The target is a peptidyl-prolyl cis-trans isomerase, an enzyme that interconverts the cis and trans forms of peptide bonds preceding proline.

Target sequence: MDLPPNWVTRHSRTYNKEYYFNTVTKESRWDPPAADNERVRASHLLVKHKDSRRPSSWREENITRSKEEALEILEEYQRKIEDGKETLSALATNFSDCSSAKRGGDLGYFERGQMQKPFEEAAFALQVGELSKPVWTDSGVHLILRTA

Starting binder, an 84-residue helical minibinder: DELESLREFILAAIEAFEEYRREFSRLSERAREQFVANIMGFPEARRAYREYRGNPGALEEFRRILFEKYLSLDIIDMYFPEEQ

The target's site includes the hydrophobic residues Leu107, Met115 and Phe119, the basic residues Lys48, Arg53, Arg54 and Arg103, and stretches of exposed backbone. All structures and binding outcomes here are computational predictions, not experimental measurements. Each trial edits the parent, meaning the best binder so far.

## Trial 1: positions 75 and 79

Together, p.Ile75Asp and p.Tyr79Met are predicted to weaken binding greatly. In the parent, Ile75 in helix 6 rests against target Ser100 and Leu107, and loop residue Tyr79 against target Met115. The variant cannot be placed reliably, and neither edit can be singled out.

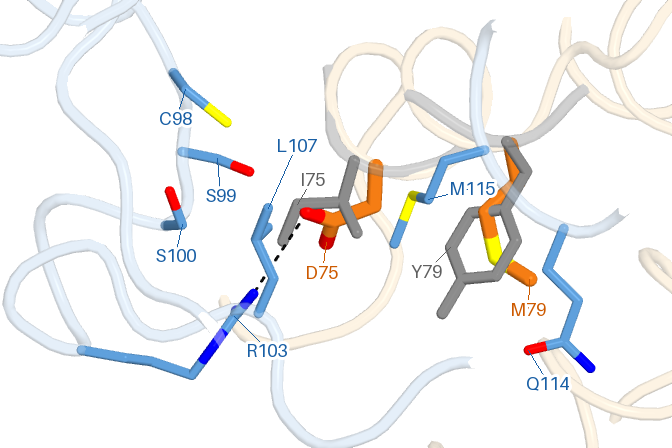
Edits p.Ile75Asp and p.Tyr79Met near target Ser100, Leu107 and Met115, with old side chains gray, new ones orange and target residues blue. Only one of the repeated predictions is pictured each time, with dashes for its possible hydrogen bonds; some don't hold up in repeat predictions, and the text doesn't count them.

## Trial 2: positions 34 and 37

With p.Gln34Arg and p.Ala37Arg in helix 3, the binder is predicted to bind much worse. Arg34 keeps glutamine's contact with target Gln114 but leaves Tyr109 and Phe110. Unlike alanine, Arg37 reaches the target, forming a salt bridge with Glu27. Both arginines approach target Arg29, so repulsion may add to the lost packing.

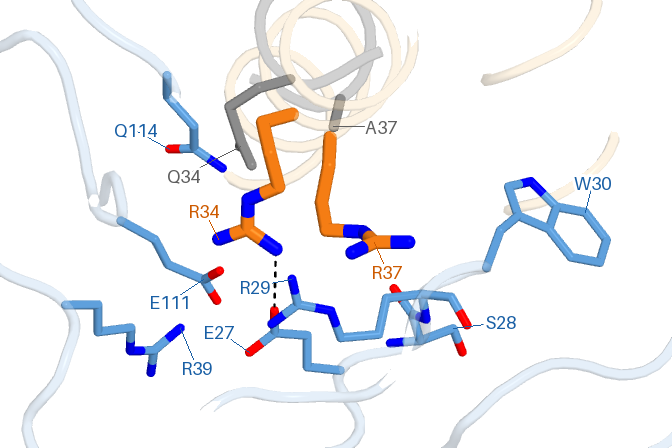
Edits p.Gln34Arg and p.Ala37Arg with target Glu27, Arg29 and Gln114.

## Trial 3: position 75

In predicted binding, the p.Ile75Glu variant is severely impaired. Glutamate trades packing on target Ser100 and Leu107 for a hydrogen bond to Ser99 and a salt bridge with Arg103. Binder Glu19 also loses its salt bridge with target Arg54. The exchange is unfavorable in this parent, though the contacts do not clearly explain so large a drop.

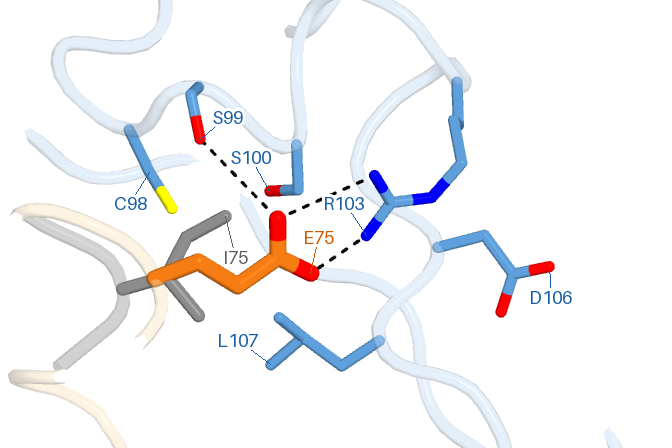
Edit p.Ile75Glu with target Ser99, Ser100, Arg103 and Leu107.

## Trial 4: positions 68 and 82

Engineered into the parent, p.Glu68Arg and p.Glu82Gln roughly preserve modelled binding. Position 68, in helix 5, only grazes target Ser99 and Lys102 with either side chain, and loop position 82 makes no persistent contact. Their peripheral location probably explains the tolerance. The parent is retained.

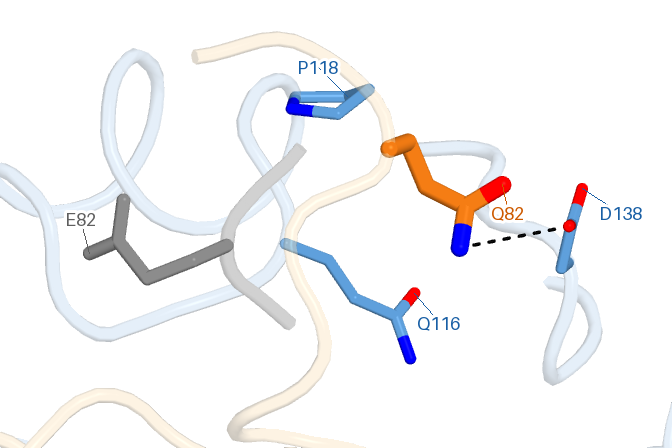
Edit p.Glu82Gln near target Gln116, Pro118 and Asp138, with the old binder superposed on the new pose.

## Trial 5: positions 34 and 81

The computed effect of p.Gln34Tyr with p.Pro81Leu is to weaken binding sharply. Gln34 fits against target Tyr109, Phe110 and Gln114, whereas loop residue Pro81 has no lasting contact. No dependable pose emerges. Tyrosine may be too bulky, or removing proline may loosen the binder's tail.

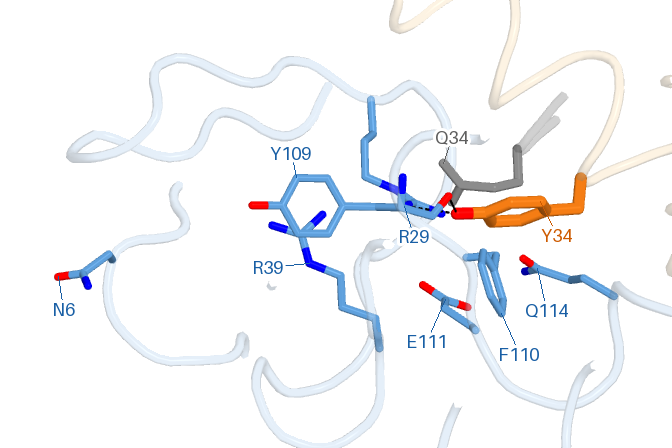
Edit p.Gln34Tyr with target Tyr109, Phe110 and Gln114.

## Trial 6: positions 33 and 79

Carrying p.Glu33Arg and p.Tyr79Arg, the binder is expected to bind far worse. Glu33 in helix 3 has no stable contact in the parent, while Tyr79 lies against target Met115. Replacing that ring with a charge could be costly, but the variant's placement is too uncertain to tell.

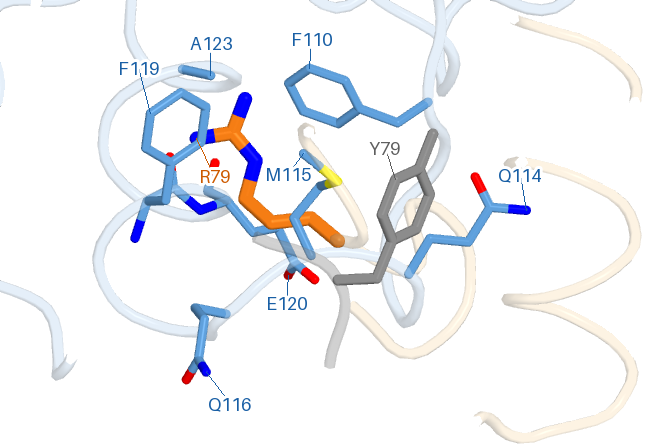
Edit p.Tyr79Arg near target Gln114, Met115 and Gln116, with the variant superposed on the parent's pose.

## Trial 7: positions 17 and 78

The variant with p.Phe17Asn and p.Met78Ser shows impaired binding in the model. Loop position 17 stays off the target. Met78 in helix 6 fills a pocket formed by target His44, Leu107, Phe119 and His142, whereas serine keeps only the backbone hydrogen bond with target Gln116. The emptied pocket is the likelier cause, although losing Phe17 could affect the binder's fold.

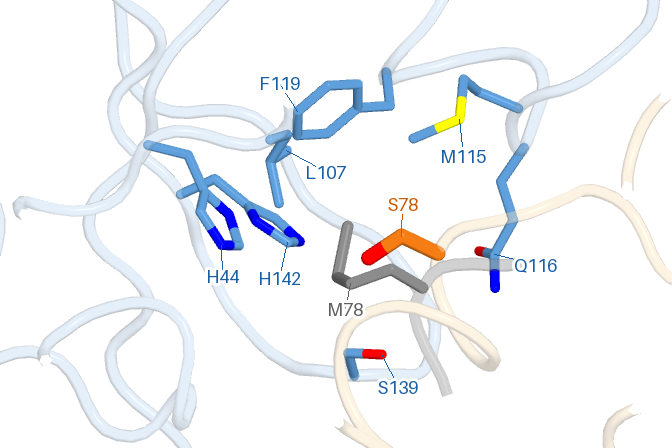
Edit p.Met78Ser with target His44, Leu107, Phe119 and His142.

## Trial 8: positions 38 and 68

Introduced together, p.Asn38Trp and p.Glu68His loosen predicted binding considerably, leaving no trustworthy pose. Asn38 in helix 3 sits against target Gly108 and hydrogen-bonds to the backbone of Leu107 and Tyr109. Tryptophan is much larger and lacks that amide. Since peripheral position 68 tolerated arginine, suspicion falls mainly on Trp38.

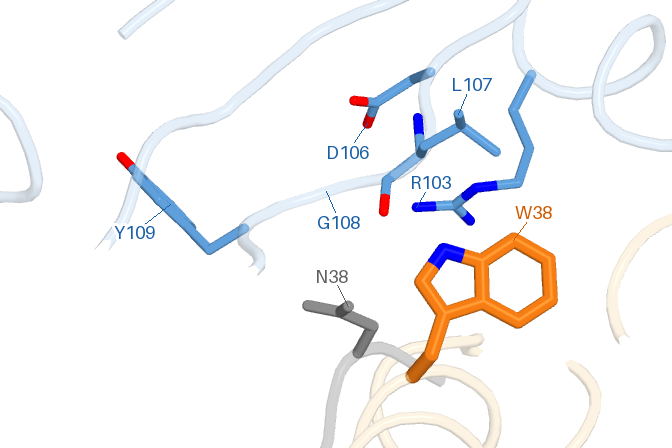
Edit p.Asn38Trp with target Leu107, Gly108 and Tyr109.

## Trial 9: positions 42 and 79

What p.Phe42Leu and p.Tyr79Lys do to predicted binding is weaken it greatly. Both remove aromatic rings from binder loops: Phe42 lies against target Arg103 and Asp106, and Tyr79 against target Met115. Either loss could matter, and the variant's uncertain pose cannot distinguish them.

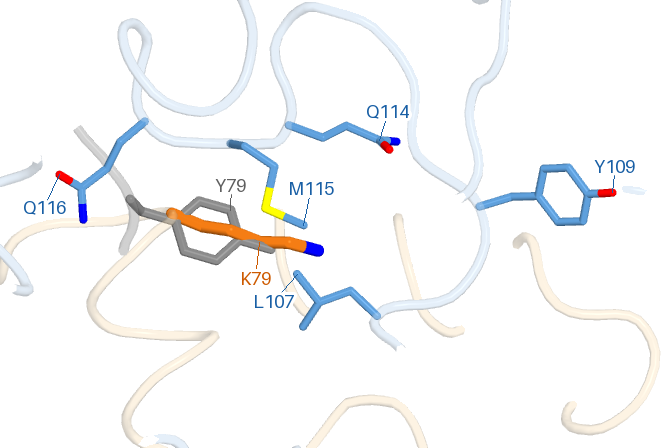
Edit p.Tyr79Lys with target Gln114, Met115 and Gln116.

## Trial 10: positions 7 and 74

The edits p.Arg7Ile and p.Asp74Glu make the binder bind much worse in the model. Position 7, in helix 1, has no consistent contact before or after. In helix 6, Glu74 keeps aspartate's salt bridge with target Lys48 and contact with Cys98, but loses the hydrogen bond to the Ser99 backbone. The longer acid may shift the binder, since Arg30 and Phe80 also lose contacts with target Gln114.

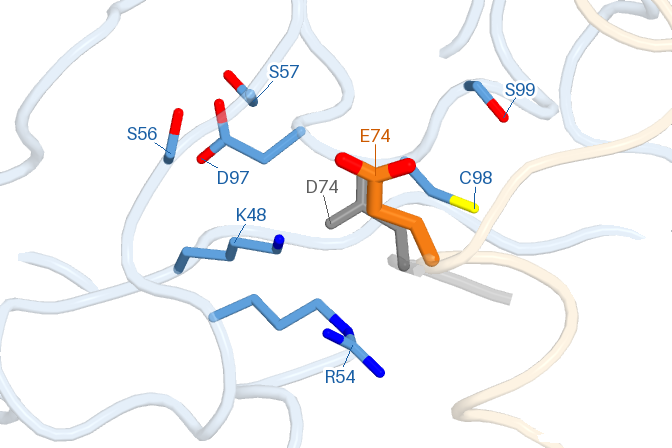
Edit p.Asp74Glu with target Lys48, Cys98 and Ser99.

## Trial 11: position 72

As computed, binding of the p.Ser72Glu variant is heavily impaired. Ser72, in the loop before helix 6, hydrogen-bonds to target Ser99, whereas glutamate merely rests against it. Binder Asp74 gains a hydrogen bond to that serine but loses its salt bridge with target Lys48. The larger, charged side chain appears to displace its neighbor.

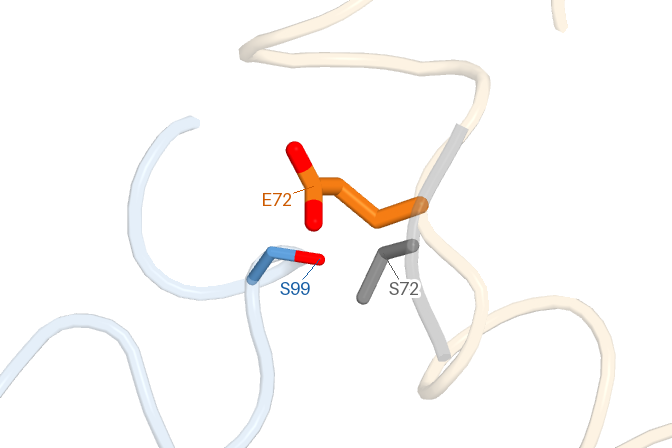
Edit p.Ser72Glu beside target Ser99.

## Trial 12: position 42

Engineered into the parent, p.Phe42Tyr tightens predicted binding. The ring still lies against target Arg103 and Asp106, and tyrosine now hydrogen-bonds to them as well. Its hydroxyl apparently suits these charged neighbors, although binder Phe80 loses its packing on target Gln114. This variant becomes the parent.

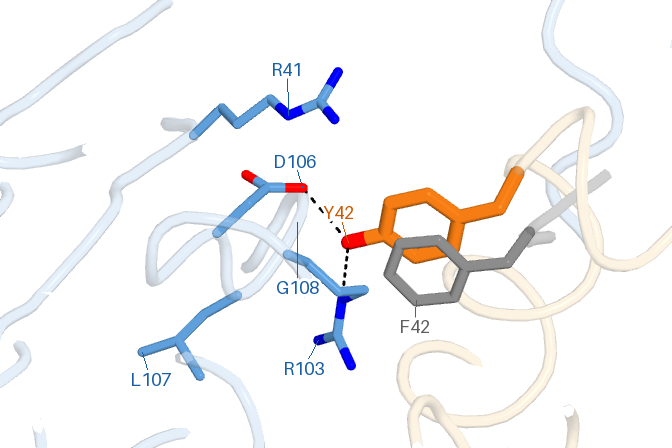
Edit p.Phe42Tyr with target Arg103 and Asp106.

## Trial 13: position 69

The expected effect of p.Lys69Asn is to weaken binding sharply. Lys69 in helix 5 leans on target Lys102 and hydrogen-bonds through its backbone to target Arg103. Asparagine is shorter and less favorable in helices, so it may disturb this arrangement, but no reliable pose is available to show how.

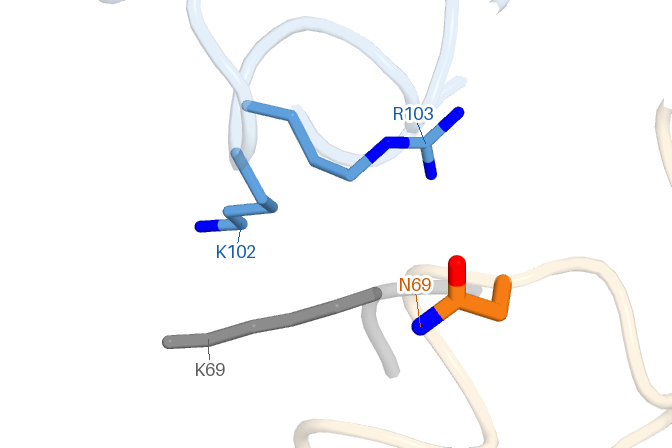
Edit p.Lys69Asn near target Lys102 and Arg103, with the variant superposed on the parent's pose.

## Trial 14: positions 30 and 42

With p.Arg30Val and p.Tyr42His, the binder is predicted to bind far worse. In helix 3, Val30 touches target Gln114 but loses the backbone hydrogen bond to it and the salt bridge with target Glu111. His42 still hydrogen-bonds to target Asp106 but no longer engages Arg103. Both losses plausibly contribute.

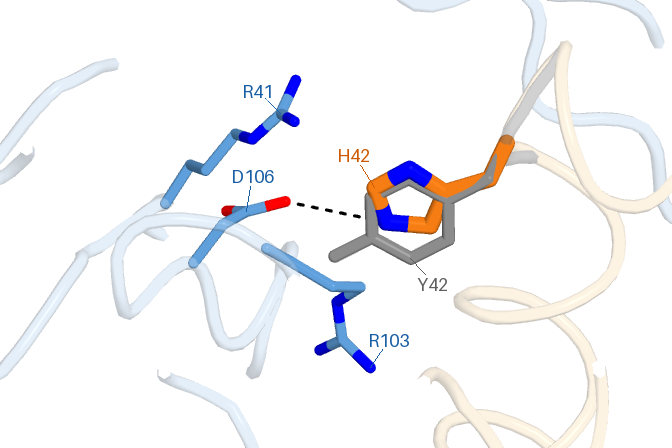
Edit p.Tyr42His with target Arg103 and Asp106, with the old binder superposed on the new pose.

## Trial 15: position 80

In modelled binding, the p.Phe80Leu variant is essentially unchanged. This loop residue keeps its backbone hydrogen bond with target Gln114, while its packing shifts from target Met115 and Gln116 to Gly113, Gln114 and Met115. A nonaromatic hydrophobic side chain seems sufficient. The parent keeps Phe80.

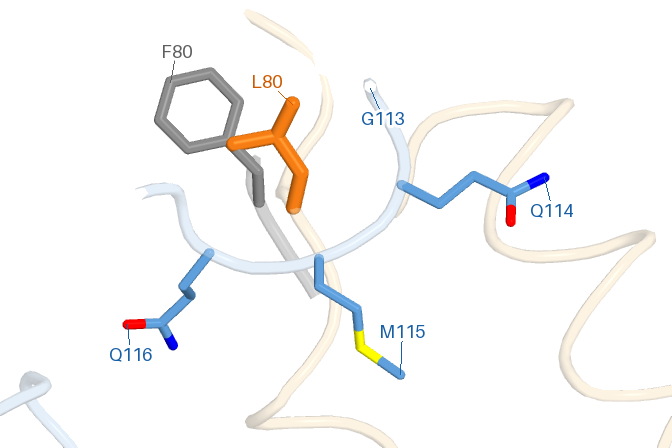
Edit p.Phe80Leu with target Gly113, Gln114, Met115 and Gln116.

## Trial 16: positions 75 and 80

Built into the parent together, p.Ile75Glu and p.Phe80Leu tighten predicted binding, and both are carried forward. Glu75 gives up target Leu107 and pairs with Arg103, this time remaining against Ser100. Leu80 lies against target Gln114 and Met115 and keeps its backbone hydrogen bond.

Leu80 alone was neutral, so Glu75 appears to help in this setting. Its salt bridge also formed in trial 3, however, and cannot alone explain the reversal. Binder Tyr42, which shares target Arg103, or Leu80 may let the glutamate fit better.

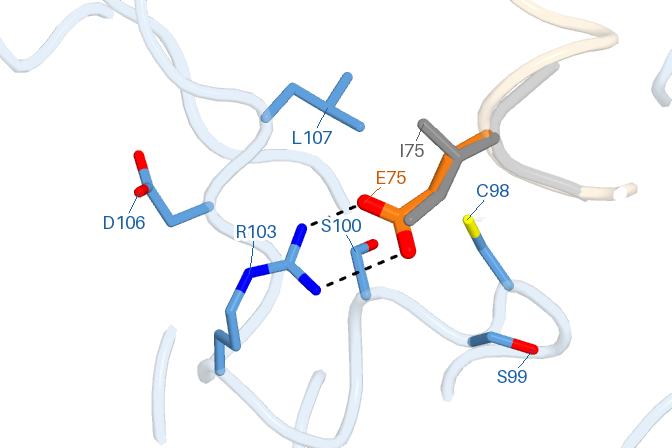
Edit p.Ile75Glu with target Ser100, Arg103 and Leu107.

## Trial 17: positions 30 and 79

Together, p.Arg30His and p.Tyr79Phe are computed to weaken binding greatly. His30 hydrogen-bonds to target Arg29 and Glu111, relieving a like-charge approach to the former but losing the salt bridge with the latter. Phe79, lacking the hydroxyl, keeps target Met115 but leaves Gln114. Either change may be responsible.

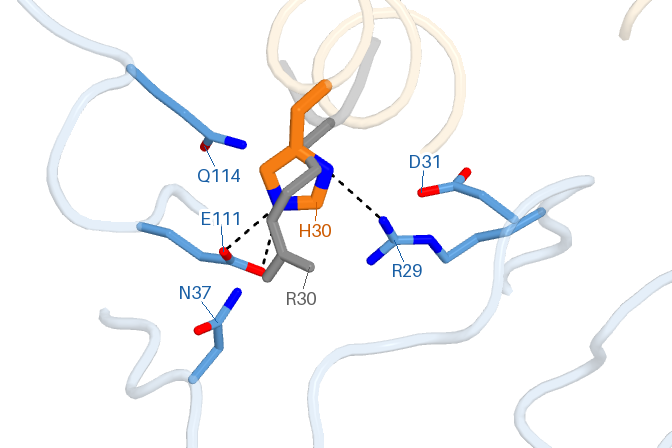
Edit p.Arg30His with target Arg29, Glu111 and Gln114.

## Final design and target preferences

The best design comes from trial 16 and carries p.Phe42Tyr, p.Ile75Glu and p.Phe80Leu. It is predicted to bind far better than the starting binder, with a confidently modelled interface.

Final binder: DELESLREFILAAIEAFEEYRREFSRLSERAREQFVANIMGYPEARRAYREYRGNPGALEEFRRILFEKYLSLDEIDMYLPEEQ

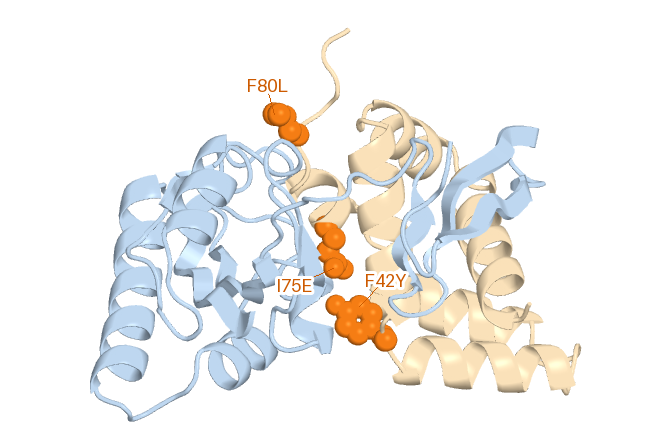
The final complex, with the target pale blue, the binder pale orange and side chains that differ from the start as orange spheres.

The predictions favor a hydrophobic side chain such as Met78 in the target's His44, Leu107, Phe119 and His142 pocket. Binder positions 78 and 80 supply backbone hydrogen bonds to target Gln116 and Gln114, with leucine or phenylalanine acceptable at 80.

Around the pocket, the models favor acids facing the target's basic residues: binder Asp74 at Lys48, and the untested Glu19, Glu23 and Asp77 at Arg53 and Arg54. Target Arg103 is best served by binder Tyr42 and Glu75, though the glutamate is favored only with Tyr42 and Leu80 present.

The predictions also support keeping binder Lys69 and the small Ser72. They favor Arg30 opposite target Glu111, the amides Gln34 and Asn38 beside target Tyr109, and Tyr79 on target Met115, although these were changed only in paired edits. They argue against emptying the pocket, enlarging closely fitted polar residues, adding arginines near target Arg29, or assuming that a new salt bridge will help in every parent.